# A minibinder against the helix and strand edge of a BolA protein

The binder covered a patch where a helix of the target lay beside a beta strand. The helix presented arginines, histidines and an isoleucine, while the strand and the loop leading into it offered backbone groups for hydrogen bonding. The target was a BolA family transcriptional regulator from Alphaproteobacteria.

Target sequence: MGLEQQINDALVSALSPTALAVINESHKHAGHSGDDGSGESHWRVEITAPALDGKSRIAKHRAIHAALGTDIIGRIHALSLQIS

Starting sequence of the 73-residue binder: SKARVIRRMRKALELVPEEMTEEQRADVEFLNYLVNGPNVPGMPPYEKYSEEELQEILEEFEEIMGVDTSDVQ

All structures and binding effects here were computed rather than measured, and they may be mistaken. Each step made one or two swaps in the parent sequence, meaning the best design up to that point.

## The target helix and the neighbouring loop

Step 1 combined D27Y and M43Y. D27, on the binder's second helix, lay against target I58 and formed a salt bridge with R62, while loop residue M43 touched target H77. Computed binding went down sharply, and the parent sequence stayed. The variant could not be placed reliably on the target. Losing the charge pair may have mattered, but neither tyrosine was tried alone.

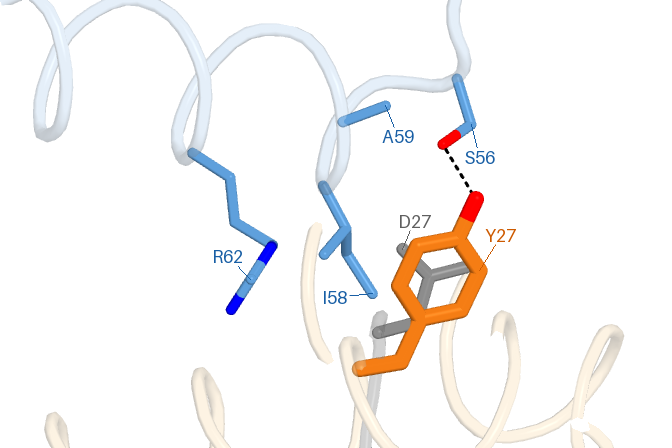
D27Y is shown near target I58 and R62, with the old side chain gray, the new one orange and target residues blue. These views use one predicted model apiece and draw its polar contacts as dashes; some don't hold up in repeat predictions, and the text doesn't count them.

Step 2 made D27E and F30M. Near D27 and its salt bridge, the ring of binder F30 rested on target I58, H61, R62 and H65. The pair scored far below the parent sequence and had no dependable binding geometry. Both swaps kept their chemical class, which suggested that length or shape mattered here.

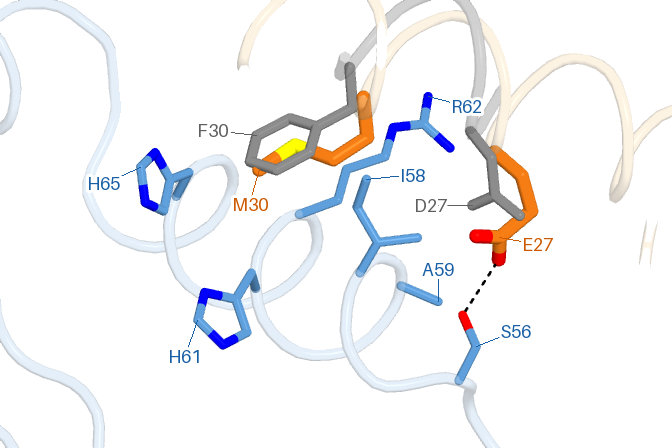
D27E and F30M face target I58, H61, R62 and H65.

Step 3 tried E60V in the binder's third helix. The glutamate touched target S56 and R57 and hydrogen-bonded to the backbone of R57 and I58. The result was a predicted loss. Valine only grazed those residues. Backbone amides at the start of a helix need a hydrogen-bond acceptor, and valine probably suffered because its side chain has none.

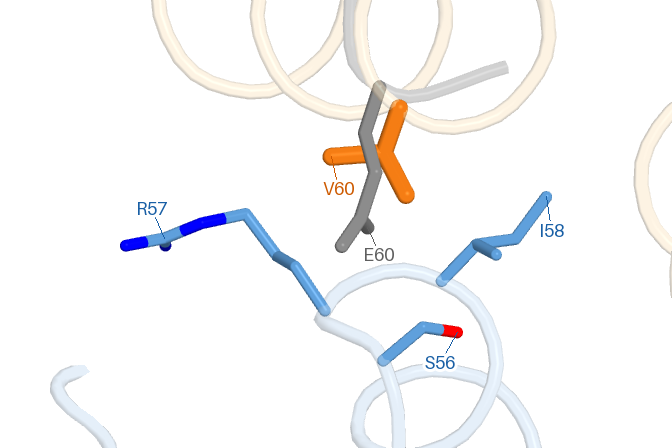
E60V sits beside target S56, R57 and I58.

Step 4 paired F30H with E60R, replacing the ring on the target helix and the glutamate bonded to that helix's first turn. This was expected to reduce affinity greatly. No reliable complex emerged. Histidine is more polar than phenylalanine, and arginine would bring a positive charge near target R57, so either could have been responsible.

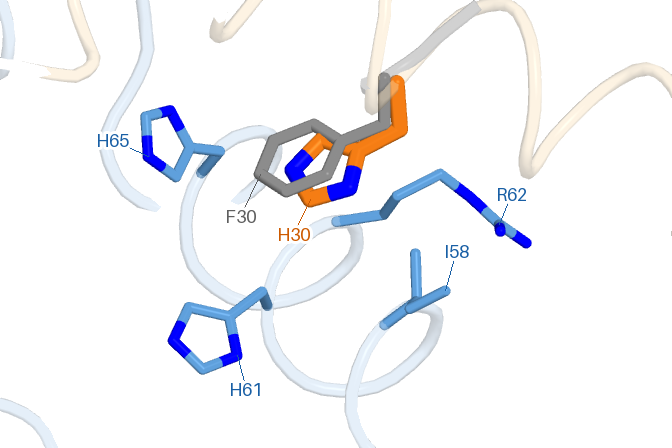
F30H, laid onto the earlier design's pose, appears with target I58, H61, R62 and H65.

Step 5 introduced A26E and M43P, where the alanine had touched target R62 and the methionine target H77. The variant scored below the parent sequence. E26 still met R62, but P43 made no lasting contact. Binder E23 also lost its salt bridge to R62, and binder K48 its packing against H77. The cost could have come from either site.

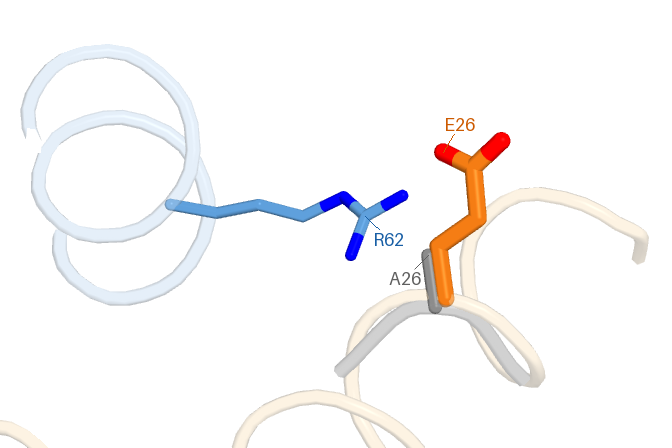
A26E is drawn next to target R62.

Step 6 joined F30K to K48W. F30 covered the target helix, while loop residue K48 touched target I73 and H77, bonded to the backbone of I73 and I76, and paired its own backbone with L79. A large predicted loss followed, with no trustworthy placement. Putting lysine against an arginine-rich helix was a plausible cause, though the tryptophan may have contributed.

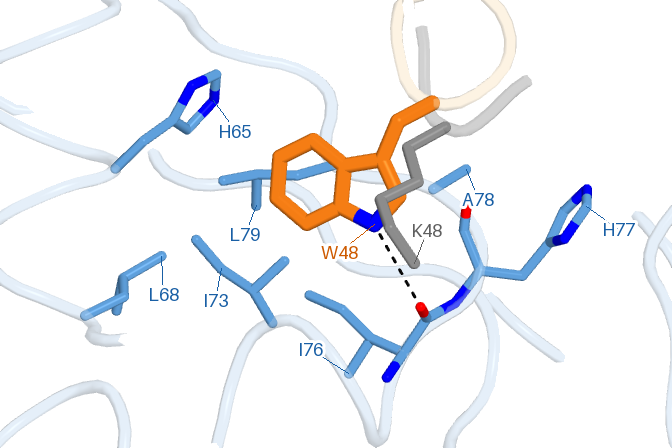
K48W appears among target I73, I76, H77 and L79.

Step 7 made A26K and M43N, at the binder positions touching target R62 and H77 respectively. Computed binding was essentially unchanged, so the starting design remained the parent sequence. K26 lay against R62, and N43 touched H77 and hydrogen-bonded to its side chain and backbone. Such bonds may do little more than replace bonds to water.

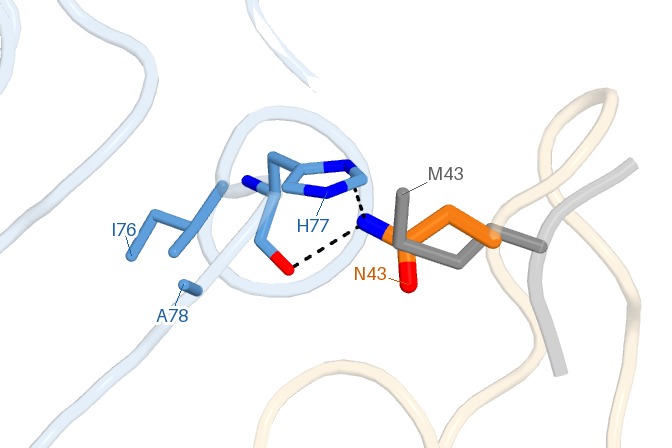
M43N is shown with target I76, H77 and A78.

## The target strand and the rim near I58

Step 8 combined E47P and E53N. Binder E47 only brushed target H77, and E53 hydrogen-bonded to the backbone of target L81. Computed binding went up, and both swaps entered the parent sequence. P47 had no persistent contact, whereas N53 kept the bond and also nestled against target H61 and L81. Binder S50 gained a backbone bond to target L79 and contact with S80, although binder E56 lost its salt bridge to target R57. The shorter side chain may have let the strand sit closer, or proline may have steadied the loop.

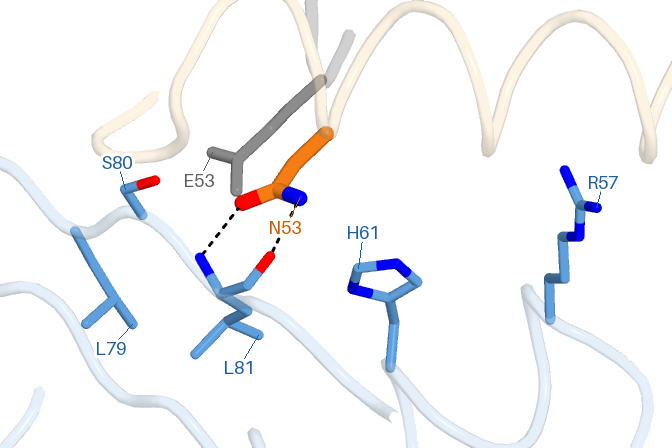
E53N lies near target H61, L79, S80 and L81.

Step 9 trimmed a third-helix residue with I64V, where the isoleucine had scarcely reached target I58. The variant scored about level with the parent sequence and was not kept. Valine made no regular contact, and there had apparently been little to lose.

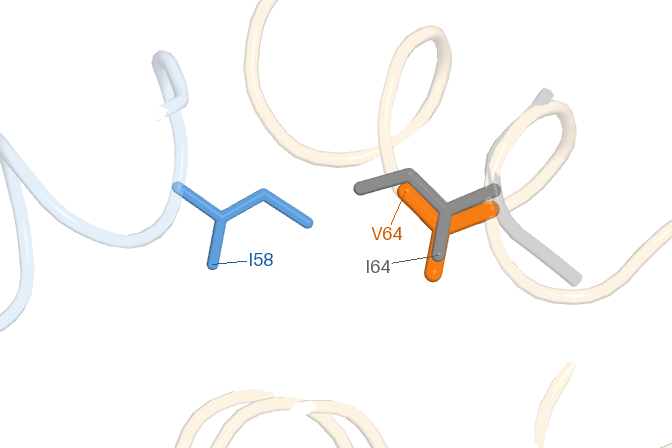
I64V is drawn with target I58.

Step 10 made Y49L in the binder loop, where the tyrosine now rested on target H65 and L79. The swap was expected to enhance affinity and was carried forward. Leucine held both contacts and also reached target L81. Its compact, branched side chain probably fitted beside the strand's leucines more easily than the large ring.

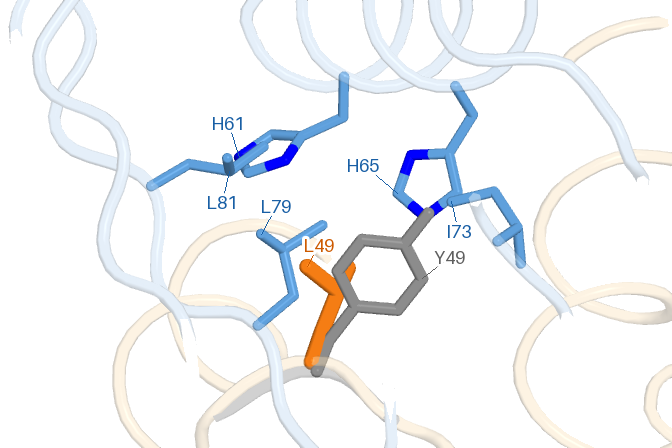
Y49L sits among target H65, L79 and L81.

Step 11 applied I64V to this new parent sequence, in which I64 still only skimmed target I58. This time computed binding went down, and isoleucine stayed. Valine again lacked a stable contact, so the contacts did not explain the difference from step 9.

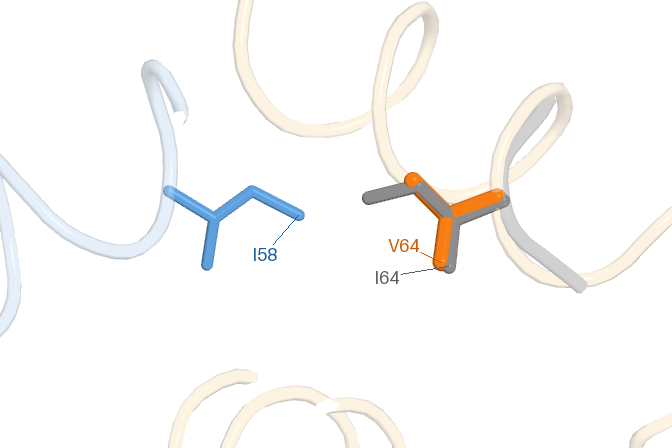
I64V appears opposite target I58.

Step 12 coupled M43P with the reversal L49Y. M43 by then had no consistent partner, while L49 touched target H65, L79 and L81. The pair brought a predicted loss. P43 stayed out of contact, and Y49 kept the leucine's partners while adding a hydrogen bond to H65. Binder A26 also settled against target R62. These contacts did not account for the decline, though it agreed with the preference for leucine in step 10, and proline may have added a cost.

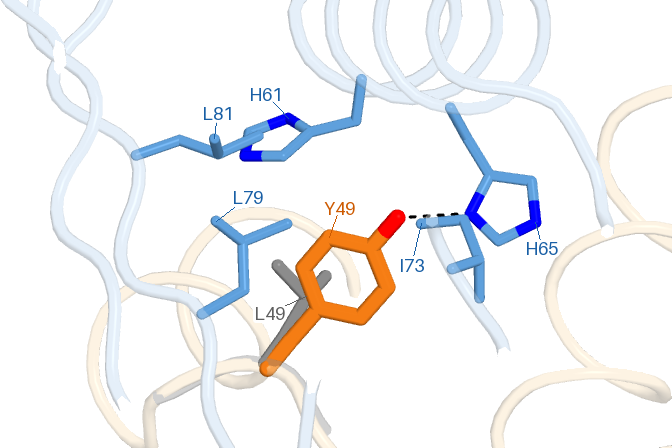
L49Y is shown against target H65, L79 and L81.

Step 13 tried K48W alone. The lysine touched target I76 and H77, bonded to the backbone of I73 and I76, and paired backbones with L79. Tryptophan scored below the parent sequence. It kept the L79 pairing and lay against target H65, I73 and L79, but the bonds to I73 and I76 disappeared. The added nonpolar surface seemingly did not repay what lysine had supplied.

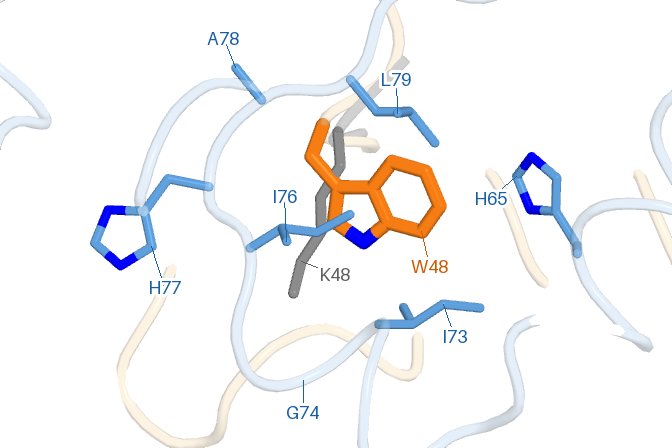
K48W is drawn with target H65, I73, I76, H77 and L79.

## Contacts around I58, R62 and L79

Step 14 made E60W and F61S. Binder E60 bonded to the backbone of target R57 and I58, and binder F61 leaned on I58. Computed binding fell steeply. W60 touched I58 without those bonds, and S61 lost contact with the target. Binder F30 picked up I58, while binder E23 lost its bridge to target R62. Removing both the acceptor and a ring at the helix start was the likely cause.

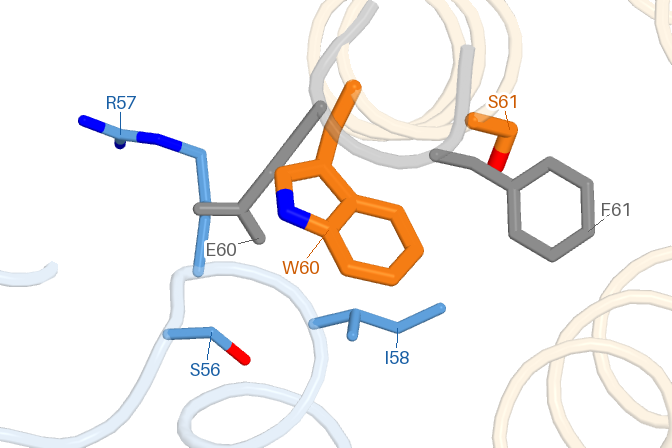
E60W and F61S appear beside target S56, R57 and I58.

Step 15 brought together A26D and L49T. The alanine was only just in reach of target R62, and the leucine sat against target H65, L79 and L81. Predicted affinity held roughly steady, and the parent sequence was retained. D26 remained marginal, and T49 merely brushed H65 and L79. A small branched residue may have been tolerated, or the swaps may have offset each other.

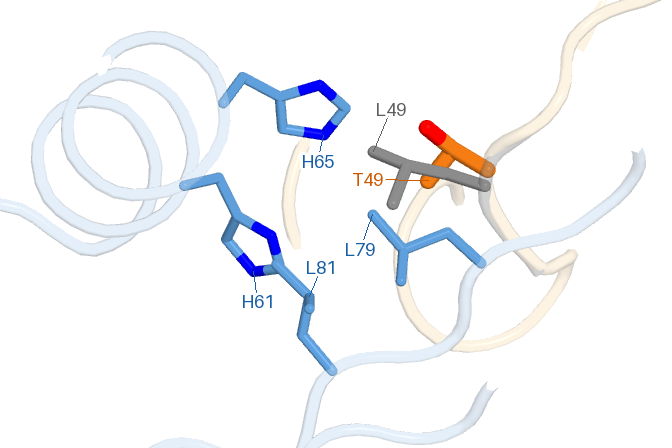
L49T lies near target H65, L79 and L81.

Step 16 exchanged the same leucine, with its contacts to target H65, L79 and L81, through L49M. The predicted loss was large. Methionine touched target H61 instead, and binder S50 lost its backbone bond to L79, while binder F30 and I57 gained contact with target I58. The longer, unbranched chain probably changed how the loop sat on the strand, despite being similarly hydrophobic.

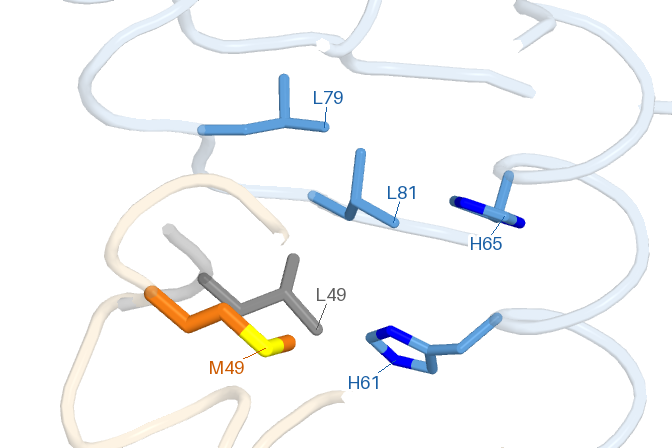
L49M is shown among target H61, H65, L79 and L81.

Step 17 tried A26Q, lengthening the alanine that grazed target R62. Computed binding hardly moved, and the swap was not adopted. Glutamine hydrogen-bonded to R62, but binder E23 lost its salt bridge to that arginine, so one polar interaction may simply have replaced another.

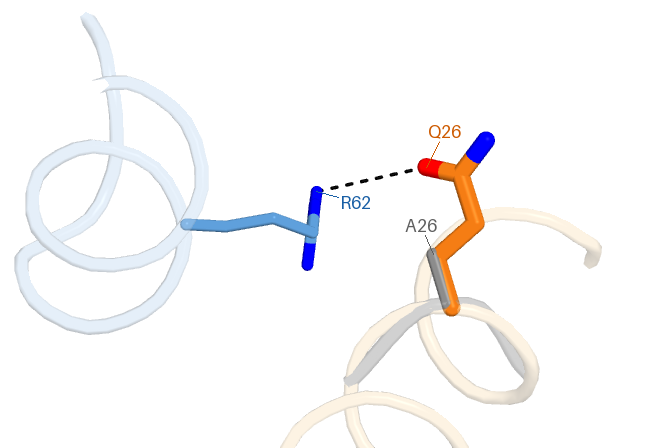
A26Q sits next to target R62.

Step 18 combined F30S and K48F. F30 covered target H61, R62 and H65, and K48 bonded to the backbone of target I73, I76 and L79. The variant scored far below the parent sequence. The binder shifted, leaving S30 on target I58 and F48 against H65, I73, A78 and L79, with the backbone pairing intact. Binder E23 and D27 both lost their bridges to R62, and binder L49 moved from L79 to H61. The F30 ring had probably helped to position the second helix, though its role was not isolated.

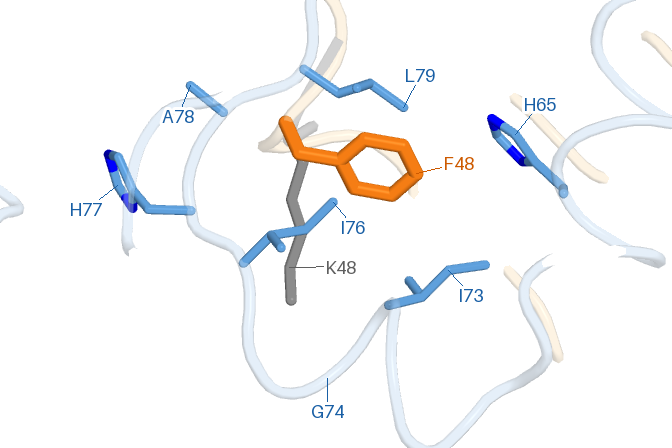
K48F appears with target H65, I73, A78 and L79.

Step 19 made Y46P and E60S. Loop residue Y46 had no sustained contact, while E60 touched target S56, R57 and I58 and bonded to the backbone of the latter two. The pair gave a predicted gain and became the parent sequence. S60 preserved both backbone bonds, and P46 stayed off the target. Binder A26, F30 and P47 gained contact with target R62, I58 and H65 respectively, whereas binder Y33 left H65 and S50 lost its bond to target L79. Serine may have capped the target helix with less flexibility to give up, and proline may have reshaped the loop, but neither could be credited alone.

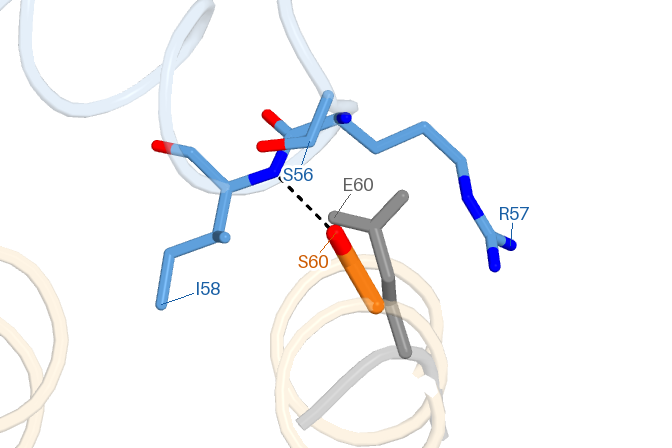
E60S is drawn beside target S56, R57 and I58.

## The whole interface

The best design overall carried Y46P, E47P, Y49L, E53N and E60S, and it scored far above the start in predicted binding.

Final sequence: SKARVIRRMRKALELVPEEMTEEQRADVEFLNYLVNGPNVPGMPPPPKLSEENLQEILESFEEIMGVDTSDVQ

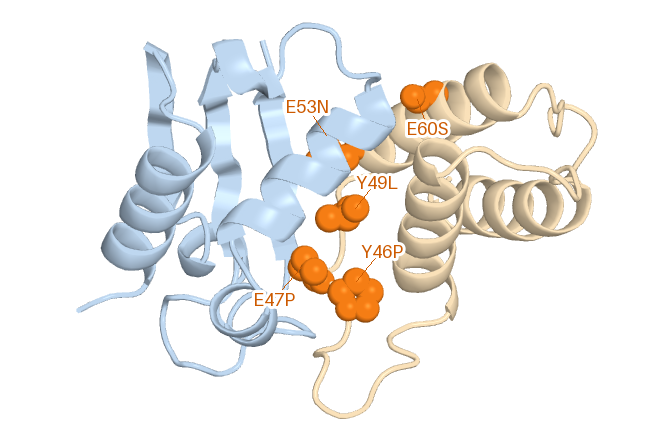
The final complex shows the target in pale blue, the binder in pale orange and the side chains that differ from the start as orange spheres.

Along the target helix, the predictions favored a phenylalanine at binder position 30, spanning target I58, H61, R62 and H65, with acidic E23 and D27 paired to R62. Hydrophobic binder I57 and F61 covered target I58. Position 60 did best with a side chain able to accept backbone hydrogen bonds, such as serine or glutamate, and binder E59 and E63 paired with target R57 in the final model.

Along the strand, the predictions favored leucine at 49 and, alongside the loop prolines, asparagine at 53. Lysine remained preferred at 48, where its backbone finally paired with target H77 and L79, while binder P44 and P47 lay against the region around target I73. Position 26 showed no clear benefit from larger polar residues.

The changes to avoid, by these predictions, were an aromatic residue at 48, methionine at 49 and loss of the acceptor at 60. Every variant that replaced D27, F30 or F61 also scored far lower, although each carried a second swap.